# Substitutions at the interface between a nanobody and a ferredoxin

An arginine, long, flexible and positively charged, stood on one strand of the binding site on the target, a ferredoxin from Alphaproteobacteria. The strands also presented valine, leucine and isoleucine side chains, while the loops were largely polar.

Target sequence: MTRLVFIEPSGNRCEIDAADGESVMQAATAKGIAGIDAECGGSCMCATCHCLVVDAVNPLPDMQSAEADTLEFTAHQMHDNSRLTCQLTVTPTMDGTVFQVIGR

The binder was a nanobody, a single antibody domain whose framework carries three variable loops, CDR1 to CDR3.

Starting sequence: QVQLVQSGGGLVQAGGSLRLSCAASVRLSDLSLMGWYRQAPGKQRELVADIYVNGDLLYADSGKGRFTISRDNAKNTVYLQMNRLKPEDTAVYYCHAVIRGESSSSAWGQGTQVTVSS

All structures, and all gains, losses and neutral effects, were computed rather than measured. Numbering runs sequentially along each chain and follows no antibody scheme. Each design was made from the best one so far, the baseline, and compared with it.

## Design 1: Ser32Asn + Ser103Lys

In the binder, Ser32 of CDR1 hydrogen-bonded to target Asp55, and the backbone of Ser103 in CDR3 to target Arg13. With asparagine and lysine in place, predicted binding was weaker than for the baseline, which was kept.

Asn32 retained its bond and packed against target Val54 and Asp55, but Lys103 only grazed Arg13. The lost backbone bond, or a positive charge near arginine, may explain the decline.

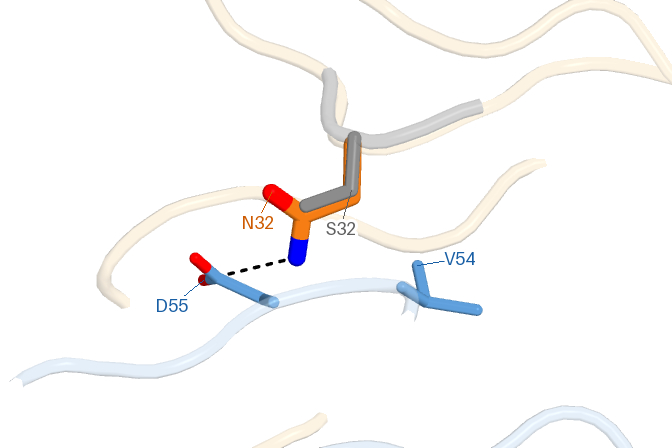
Ser32Asn beside target Val54 and Asp55, with the old side chain gray, the new one orange and target residues blue. Each close-up shows one of several predicted models, with close polar atoms joined by dashes; only those that persist from model to model count as bonds in the text.

## Design 2: Ser104Gly + Ser105Glu

Both CDR3 serines lay by target Arg13: Ser104 bonded to it through the backbone, and Ser105 scarcely reached it. With these substitutions, the binder's predicted hold tightened greatly, and the pair entered the baseline.

Glu105 packed against Arg13 and formed a salt bridge with it, while Gly104 lightly brushed the target's strands. Elsewhere, binder Asp50 and Tyr52 gained hydrogen bonds to target Gln100, although binder Ser32 and Glu102 lost their bonds. Charge pairing was a likely source of the gain, but glycine's flexibility may also have helped.

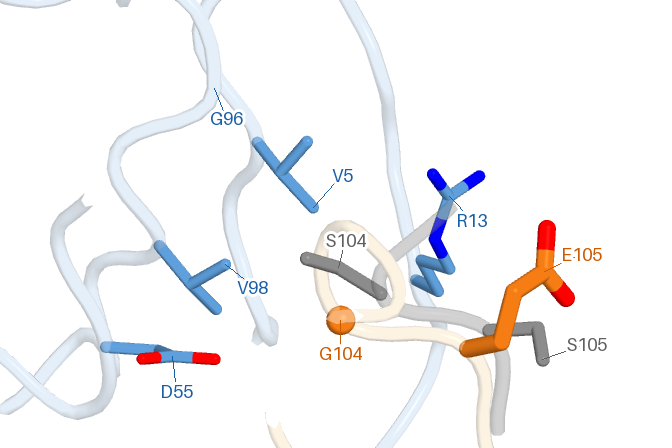
Ser104Gly + Ser105Glu with target Val5, Arg13 and Val98.

## Design 3: Ser32Ala + Ile99Leu

Binder Ser32 now only skimmed target Val54 and Asp55, and Ile99 in CDR3 skimmed Asp55. The substitutions appeared inconsequential for predicted binding and were not kept.

Alanine and leucine made the same faint contacts, suggesting that neither position contributed much in this baseline.

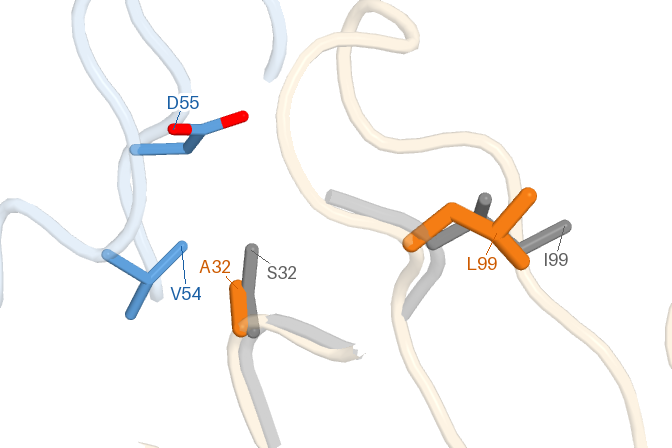
Ser32Ala + Ile99Leu with target Val54 and Asp55.

## Design 4: Asp56Glu

Asp56 in CDR2 sat near target Asp80, another negative charge. When it was lengthened to glutamate, predicted binding went up, and the substitution was carried forward.

Glu56 hydrogen-bonded to target His79 and packed against His79 and Asp80. The backbone of binder Leu57 also bonded to His79, binder Leu58 met target Ile102, and binder Lys64 bonded to target Gln77. The like charges remained close, so the extra methylene group probably helped by bringing the side chain into contact with this target loop.

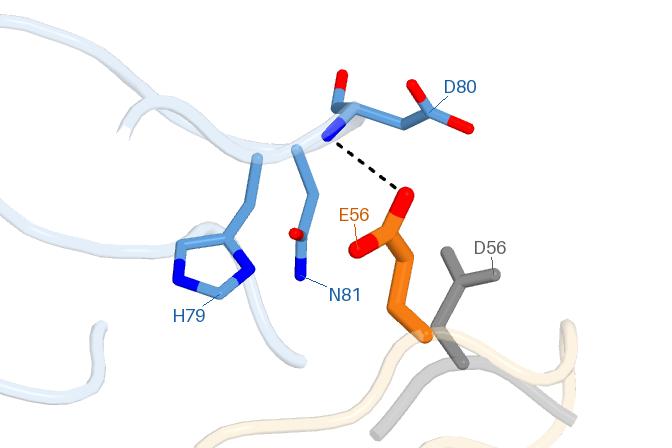
Asp56Glu with target His79, Asp80 and Asn81.

## Design 5: Asp50Thr + Tyr52Phe

In CDR2, Asp50 now made only slight contact with target Gln100, while Tyr52 hydrogen-bonded to it and rested on target Leu52 and Val54. After both substitutions, binding was expected to persist about unchanged, and the baseline stood.

Thr50 made no lasting contact, and Phe52, lacking the hydroxyl, kept only Leu52. The tyrosine's hydrogen bond therefore seemed dispensable in this pairing.

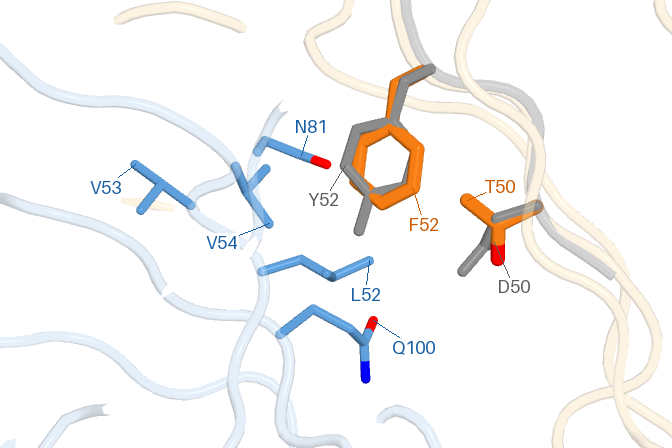
Asp50Thr + Tyr52Phe with target Leu52, Val54 and Gln100.

## Design 6: Asp50His + Leu58Tyr

Binder Asp50 brushed target Gln100, and Leu58, also in CDR2, lay against target His79 and Ile102. With two aromatic rings in their place, predicted binding was far weaker, and both were discarded.

His50 packed against Gln100, and Tyr58 added target Leu52 and Gln77 to the leucine's partners. However, binder Asp61 lost its salt bridge to target Arg104, and binder Lys64 and Gly104 lost hydrogen bonds. The added bulk may have shifted the binder, trading distant polar contacts for local packing.

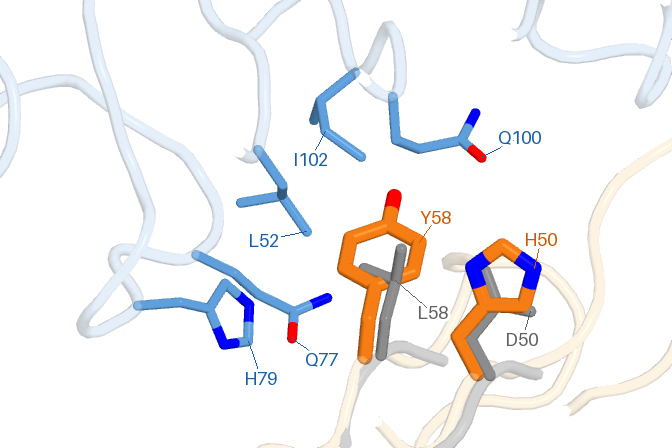
Asp50His + Leu58Tyr with target Leu52, Gln77, His79, Gln100 and Ile102.

## Design 7: Asp50Leu

Binder Asp50, at the fringe of target Gln100, was next replaced alone. With leucine there, the modelled hold loosened, so aspartate stayed.

Leu50 packed against Gln100. Binder Tyr52 gained a bond to the backbone of target Val54 but left target Leu52, and binder Leu57 and Lys64 lost their bonds. A larger, nonpolar group beside the glutamine's amide may have unsettled CDR2.

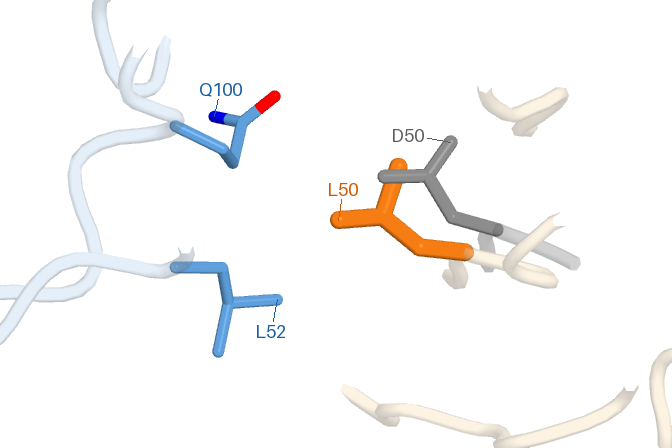
Asp50Leu with target Leu52 and Gln100.

## Design 8: Leu33Thr + Glu56Asn

Leu33 in CDR1 rested on target Val54, and binder Glu56 engaged target His79 and Asp80. The substitutions appeared detrimental to predicted binding and were dropped.

Thr33 hardly reached Val54, and Asn56 kept only a glancing contact with Asp80. Both side chains were probably too short to pack, although their separate costs could not be determined.

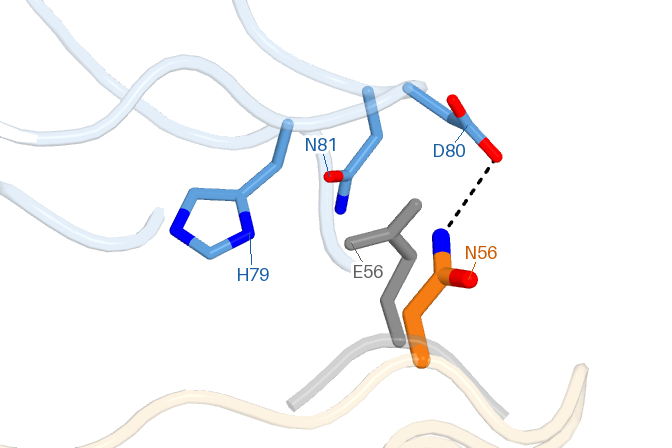
Glu56Asn with target His79, Asp80 and Asn81.

## Design 9: Ser32Ala + Ile99Leu

This pair recurred on the baseline containing Glu56, where binder Ser32 still skimmed target Val54 and Asp55, and binder Ile99 skimmed Asp55. When it was applied, predicted binding went down, and the baseline was retained.

Ala32 packed against Val54, but binder Leu57 lost its bond, and binder Val98 and Glu105 lost packing against target Val54 and Arg13, respectively. The local contacts did not explain the contrast with design 3, a reminder that a substitution's effect can depend on its background.

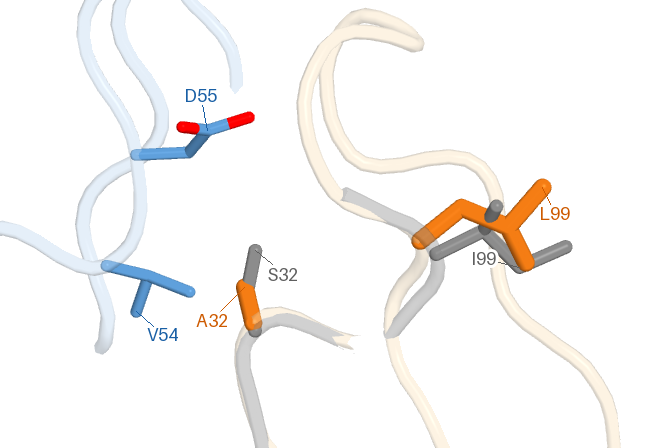
Ser32Ala + Ile99Leu beside target Val54 and Asp55.

## Design 10: Ser103Trp

Binder Ser103 used its backbone to bond to target Arg13. With tryptophan substituted, binding was expected to remain much the same, and serine was kept.

Trp103 preserved that bond and packed against target Arg3 and Gly96, while binder Glu105 lost packing against Arg13. Gain and loss may have cancelled, but the position evidently had room for a large side chain.

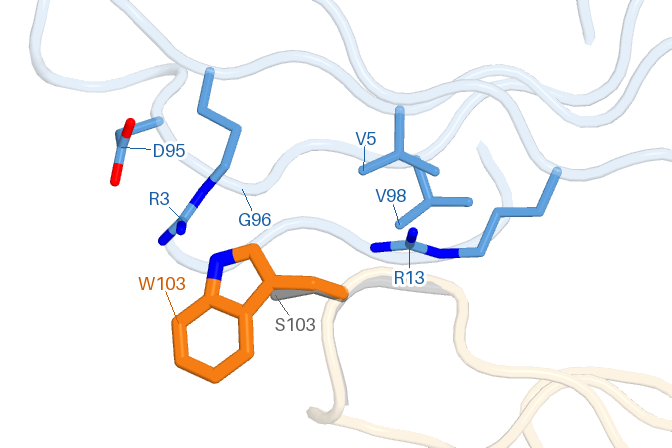
Ser103Trp with target Arg3, Arg13 and Gly96.

## Design 11: Ser103Thr + Gly104Ile

The backbones of binder Ser103 and Gly104 both bonded to target Arg13. With two branched residues in place, computed binding was far weaker than for the baseline, and neither was adopted.

Both bonds survived, and Ile104 packed against target Val5, Gly96 and Val98. Yet binder Glu56 lost target His79, and binder Asp61 lost its salt bridge. Since position 103 had tolerated tryptophan, bulk at 104 was the likelier disturbance, though it was not tested alone.

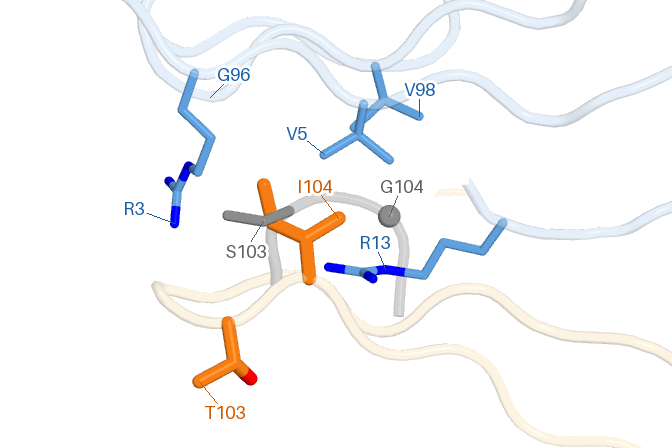
Ser103Thr + Gly104Ile with target Val5, Arg13, Gly96 and Val98.

## Design 12: Tyr52Pro + Glu102Asp

Binder Tyr52 contacted target Leu52, Val54 and Gln100, whereas Glu102 in CDR3 merely grazed target Asp55. With these substitutions, the predicted hold loosened sharply, and the pair was set aside.

Asp102 remained marginal, and Pro52 made no stable contact. Binder Glu56 and Leu57 also lost their bonds to target His79. Proline restricts the backbone and lacks an amide hydrogen, so at this position it may have distorted CDR2.

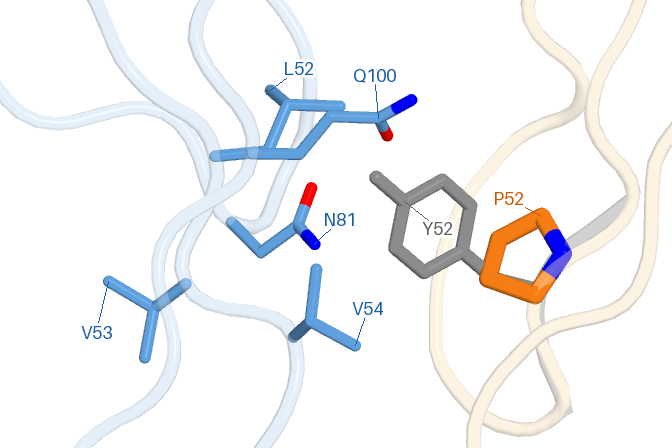
Tyr52Pro with target Leu52, Val54 and Gln100.

## Design 13: Tyr52Ser + Glu56Tyr

Binder Tyr52 lay on target Leu52 and Val54 and bonded to Gln100, while binder Glu56 bonded to target His79. Replacing both appeared to have little consequence for predicted binding, leaving the baseline in place.

Ser52 still touched Val54, and Tyr56 packed against target Asp80 and Asn81. Binder Ser32 and Leu33 gained contacts with target Asp55 and Ile7, respectively, which may have offset losses in CDR2 and CDR3.

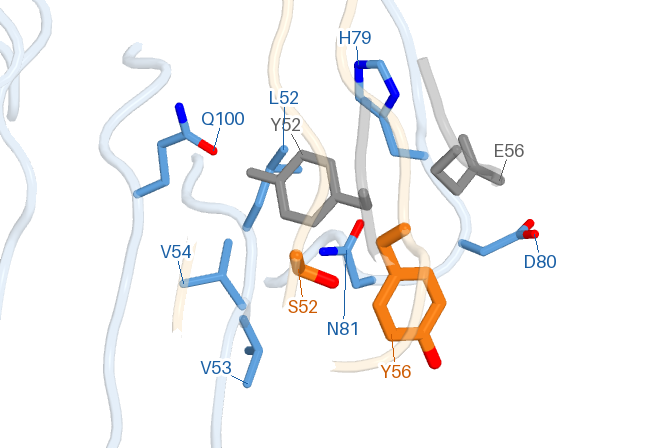
Tyr52Ser + Glu56Tyr with target Leu52, Val54, His79, Asp80 and Asn81.

## Design 14: Leu33Phe + Tyr52Phe

Binder Leu33 and Tyr52 shared target Val54 as a packing partner. When both became phenylalanine, predicted binding fell steeply, and the design was not kept.

Phe33 reached target Val54 and Gln100, and Phe52 kept its packing without the Gln100 bond. Binder Val98 lost Val54, and binder Leu57 and Lys64 lost their bonds. Phe52 had been tolerated in design 5, which suggested crowding from Phe33 or from the two rings together.

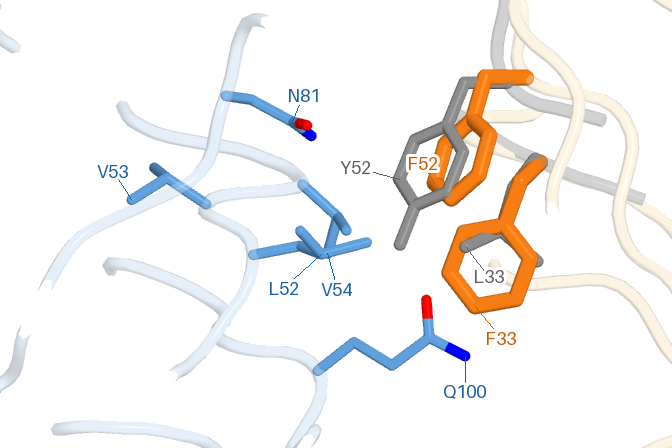
Leu33Phe + Tyr52Phe with target Leu52, Val54 and Gln100.

## Design 15: Leu58Ser + Ser103Met

Binder Leu58 packed against target His79 and Ile102, and the backbone of binder Ser103 bonded to target Arg13. After these substitutions, binding was expected to hold roughly steady, and the baseline remained.

Ser58 made only faint contacts, and the binder's hydrogen bonds to His79 disappeared. Met103 kept its backbone bond and settled against target Arg3, Val5 and Gly96, perhaps compensating.

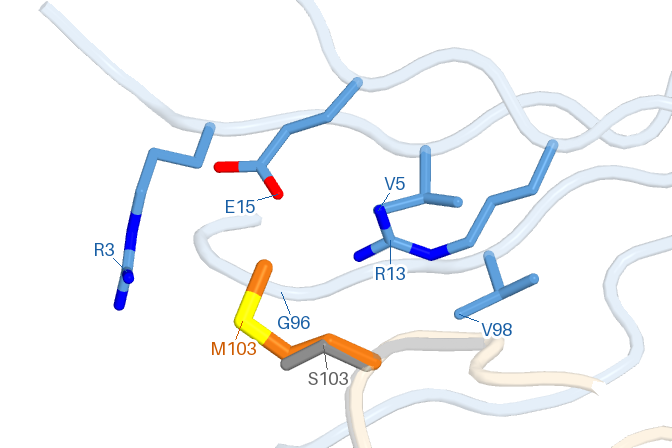
Ser103Met with target Arg3, Val5, Arg13 and Gly96.

## Design 16: His96Ile + Gly101Lys

In CDR3, His96 brushed target Gly11, and the backbone of Gly101 bonded to target Asp55. With isoleucine and lysine in place, predicted binding was much weaker, and both were rejected.

The new residues kept those contacts, but binder Val98 and Glu105 lost packing. A change in loop shape was plausible, although it could not be assigned to either substitution.

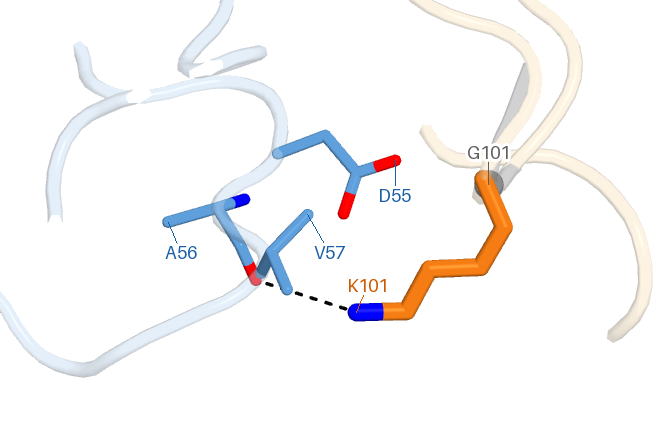
Gly101Lys with target Asp55, Ala56 and Val57.

## Design 17: Glu56Val + Leu58Ile

Binder Glu56 and Leu58 both lay against target His79, the glutamate also bonding to it. With valine and isoleucine, the modelled hold was essentially unchanged, and neither was carried forward.

Both still packed against His79, and Ile58 exchanged target Ile102 for target Leu52. Removing the negative charge near target Asp80 may have balanced the lost hydrogen bonding.

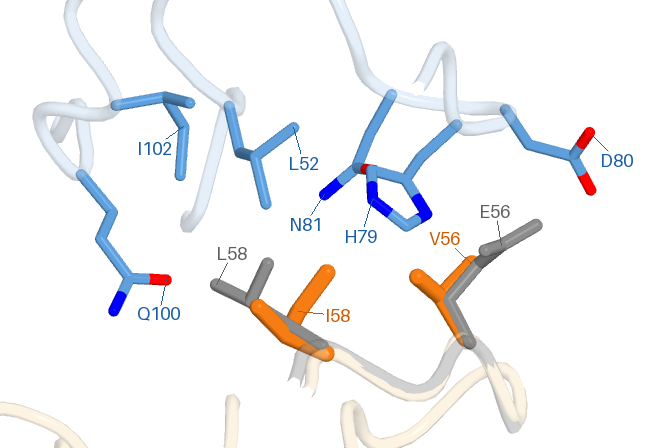
Glu56Val + Leu58Ile with target Leu52, His79, Asp80 and Ile102.

## Design 18: His96Tyr

Binder His96 made only a marginal contact with target Gly11. Tyrosine appeared detrimental to predicted binding, so histidine stayed.

Tyr96 had no persistent contact with the target. The contacts did not explain the loss, although the histidine may have supported the shape of CDR3.

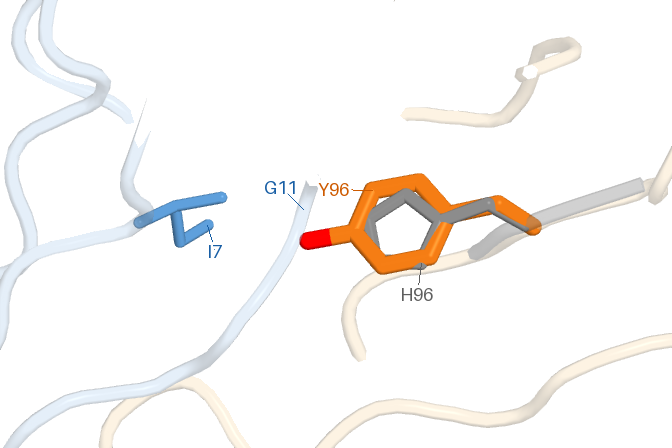
His96Tyr with target Ile7 and Gly11.

## Design 19: Tyr52Gln + Val53Pro

Binder Tyr52 touched target Leu52, Val54 and Gln100, while its CDR2 neighbour Val53 had no stable partner on the target. When both were replaced, predicted binding went up, and this design became the baseline.

Gln52 packed against Leu52 and hydrogen-bonded to target Asn81 and Gln100, and Pro53 took over the packing against Val54. The pair seemed to divide the tyrosine's work between an amide, able to donate and accept hydrogen bonds, and a compact nonpolar ring. Neither was tested alone.

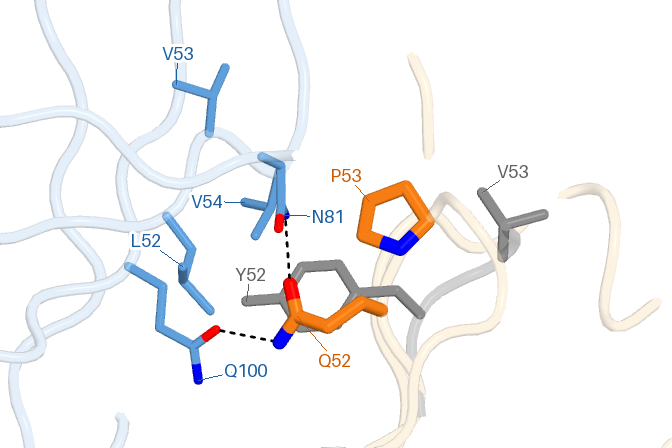
Tyr52Gln + Val53Pro with target Leu52, Val54, Asn81 and Gln100.

## The resulting binder and the target's preferences

The best design combined Tyr52Gln + Val53Pro + Asp56Glu + Ser104Gly + Ser105Glu. It was predicted to bind far better than the starting nanobody, and its interface was modelled with confidence.

Final sequence: QVQLVQSGGGLVQAGGSLRLSCAASVRLSDLSLMGWYRQAPGKQRELVADIQPNGELLYADSGKGRFTISRDNAKNTVYLQMNRLKPEDTAVYYCHAVIRGESGESAWGQGTQVTVSS

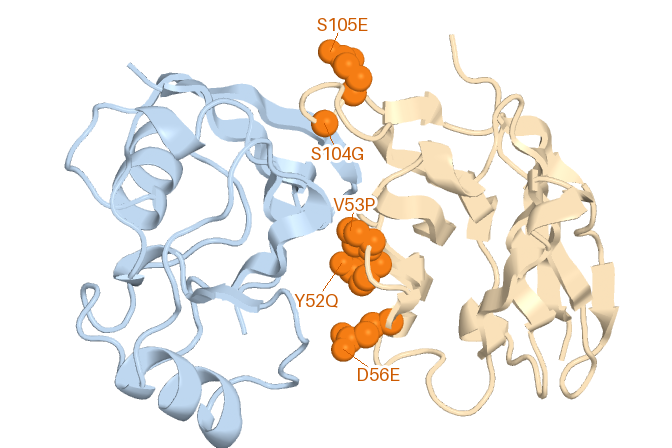
The whole final complex, with the target pale blue, the binder pale orange and side chains that differ from the start as orange spheres.

At target Arg13, the predictions favored an acidic side chain at binder position 105 together with glycine at 104 and backbone bonds from 103 and 104. Around target Leu52 and Val54, they favored moderate packing from binder Leu33 and the Gln52 and Pro53 pair, with the glutamine also bonding to nearby target amides. The target loop around His79 was suited by side chains able to pack against it, such as binder Glu56 and Leu58, though other combinations did about as well.

The binder's framework also carried the interface: Tyr37, Arg45 and Trp108 met the target from Ser10 to Asn12, and Asp61 engaged target His76 and Arg104. These positions were never varied.

The predictions argued against larger residues at binder position 50 and against replacing binder His96. Less certainly, because the substitutions came in pairs, they disfavored bulk at 104, lysine at 101 or 103, proline at 52, and either threonine or phenylalanine at 33. Above all, they favored new contacts that left most of the interface intact, since added packing in one place repeatedly came with lost bonds in another.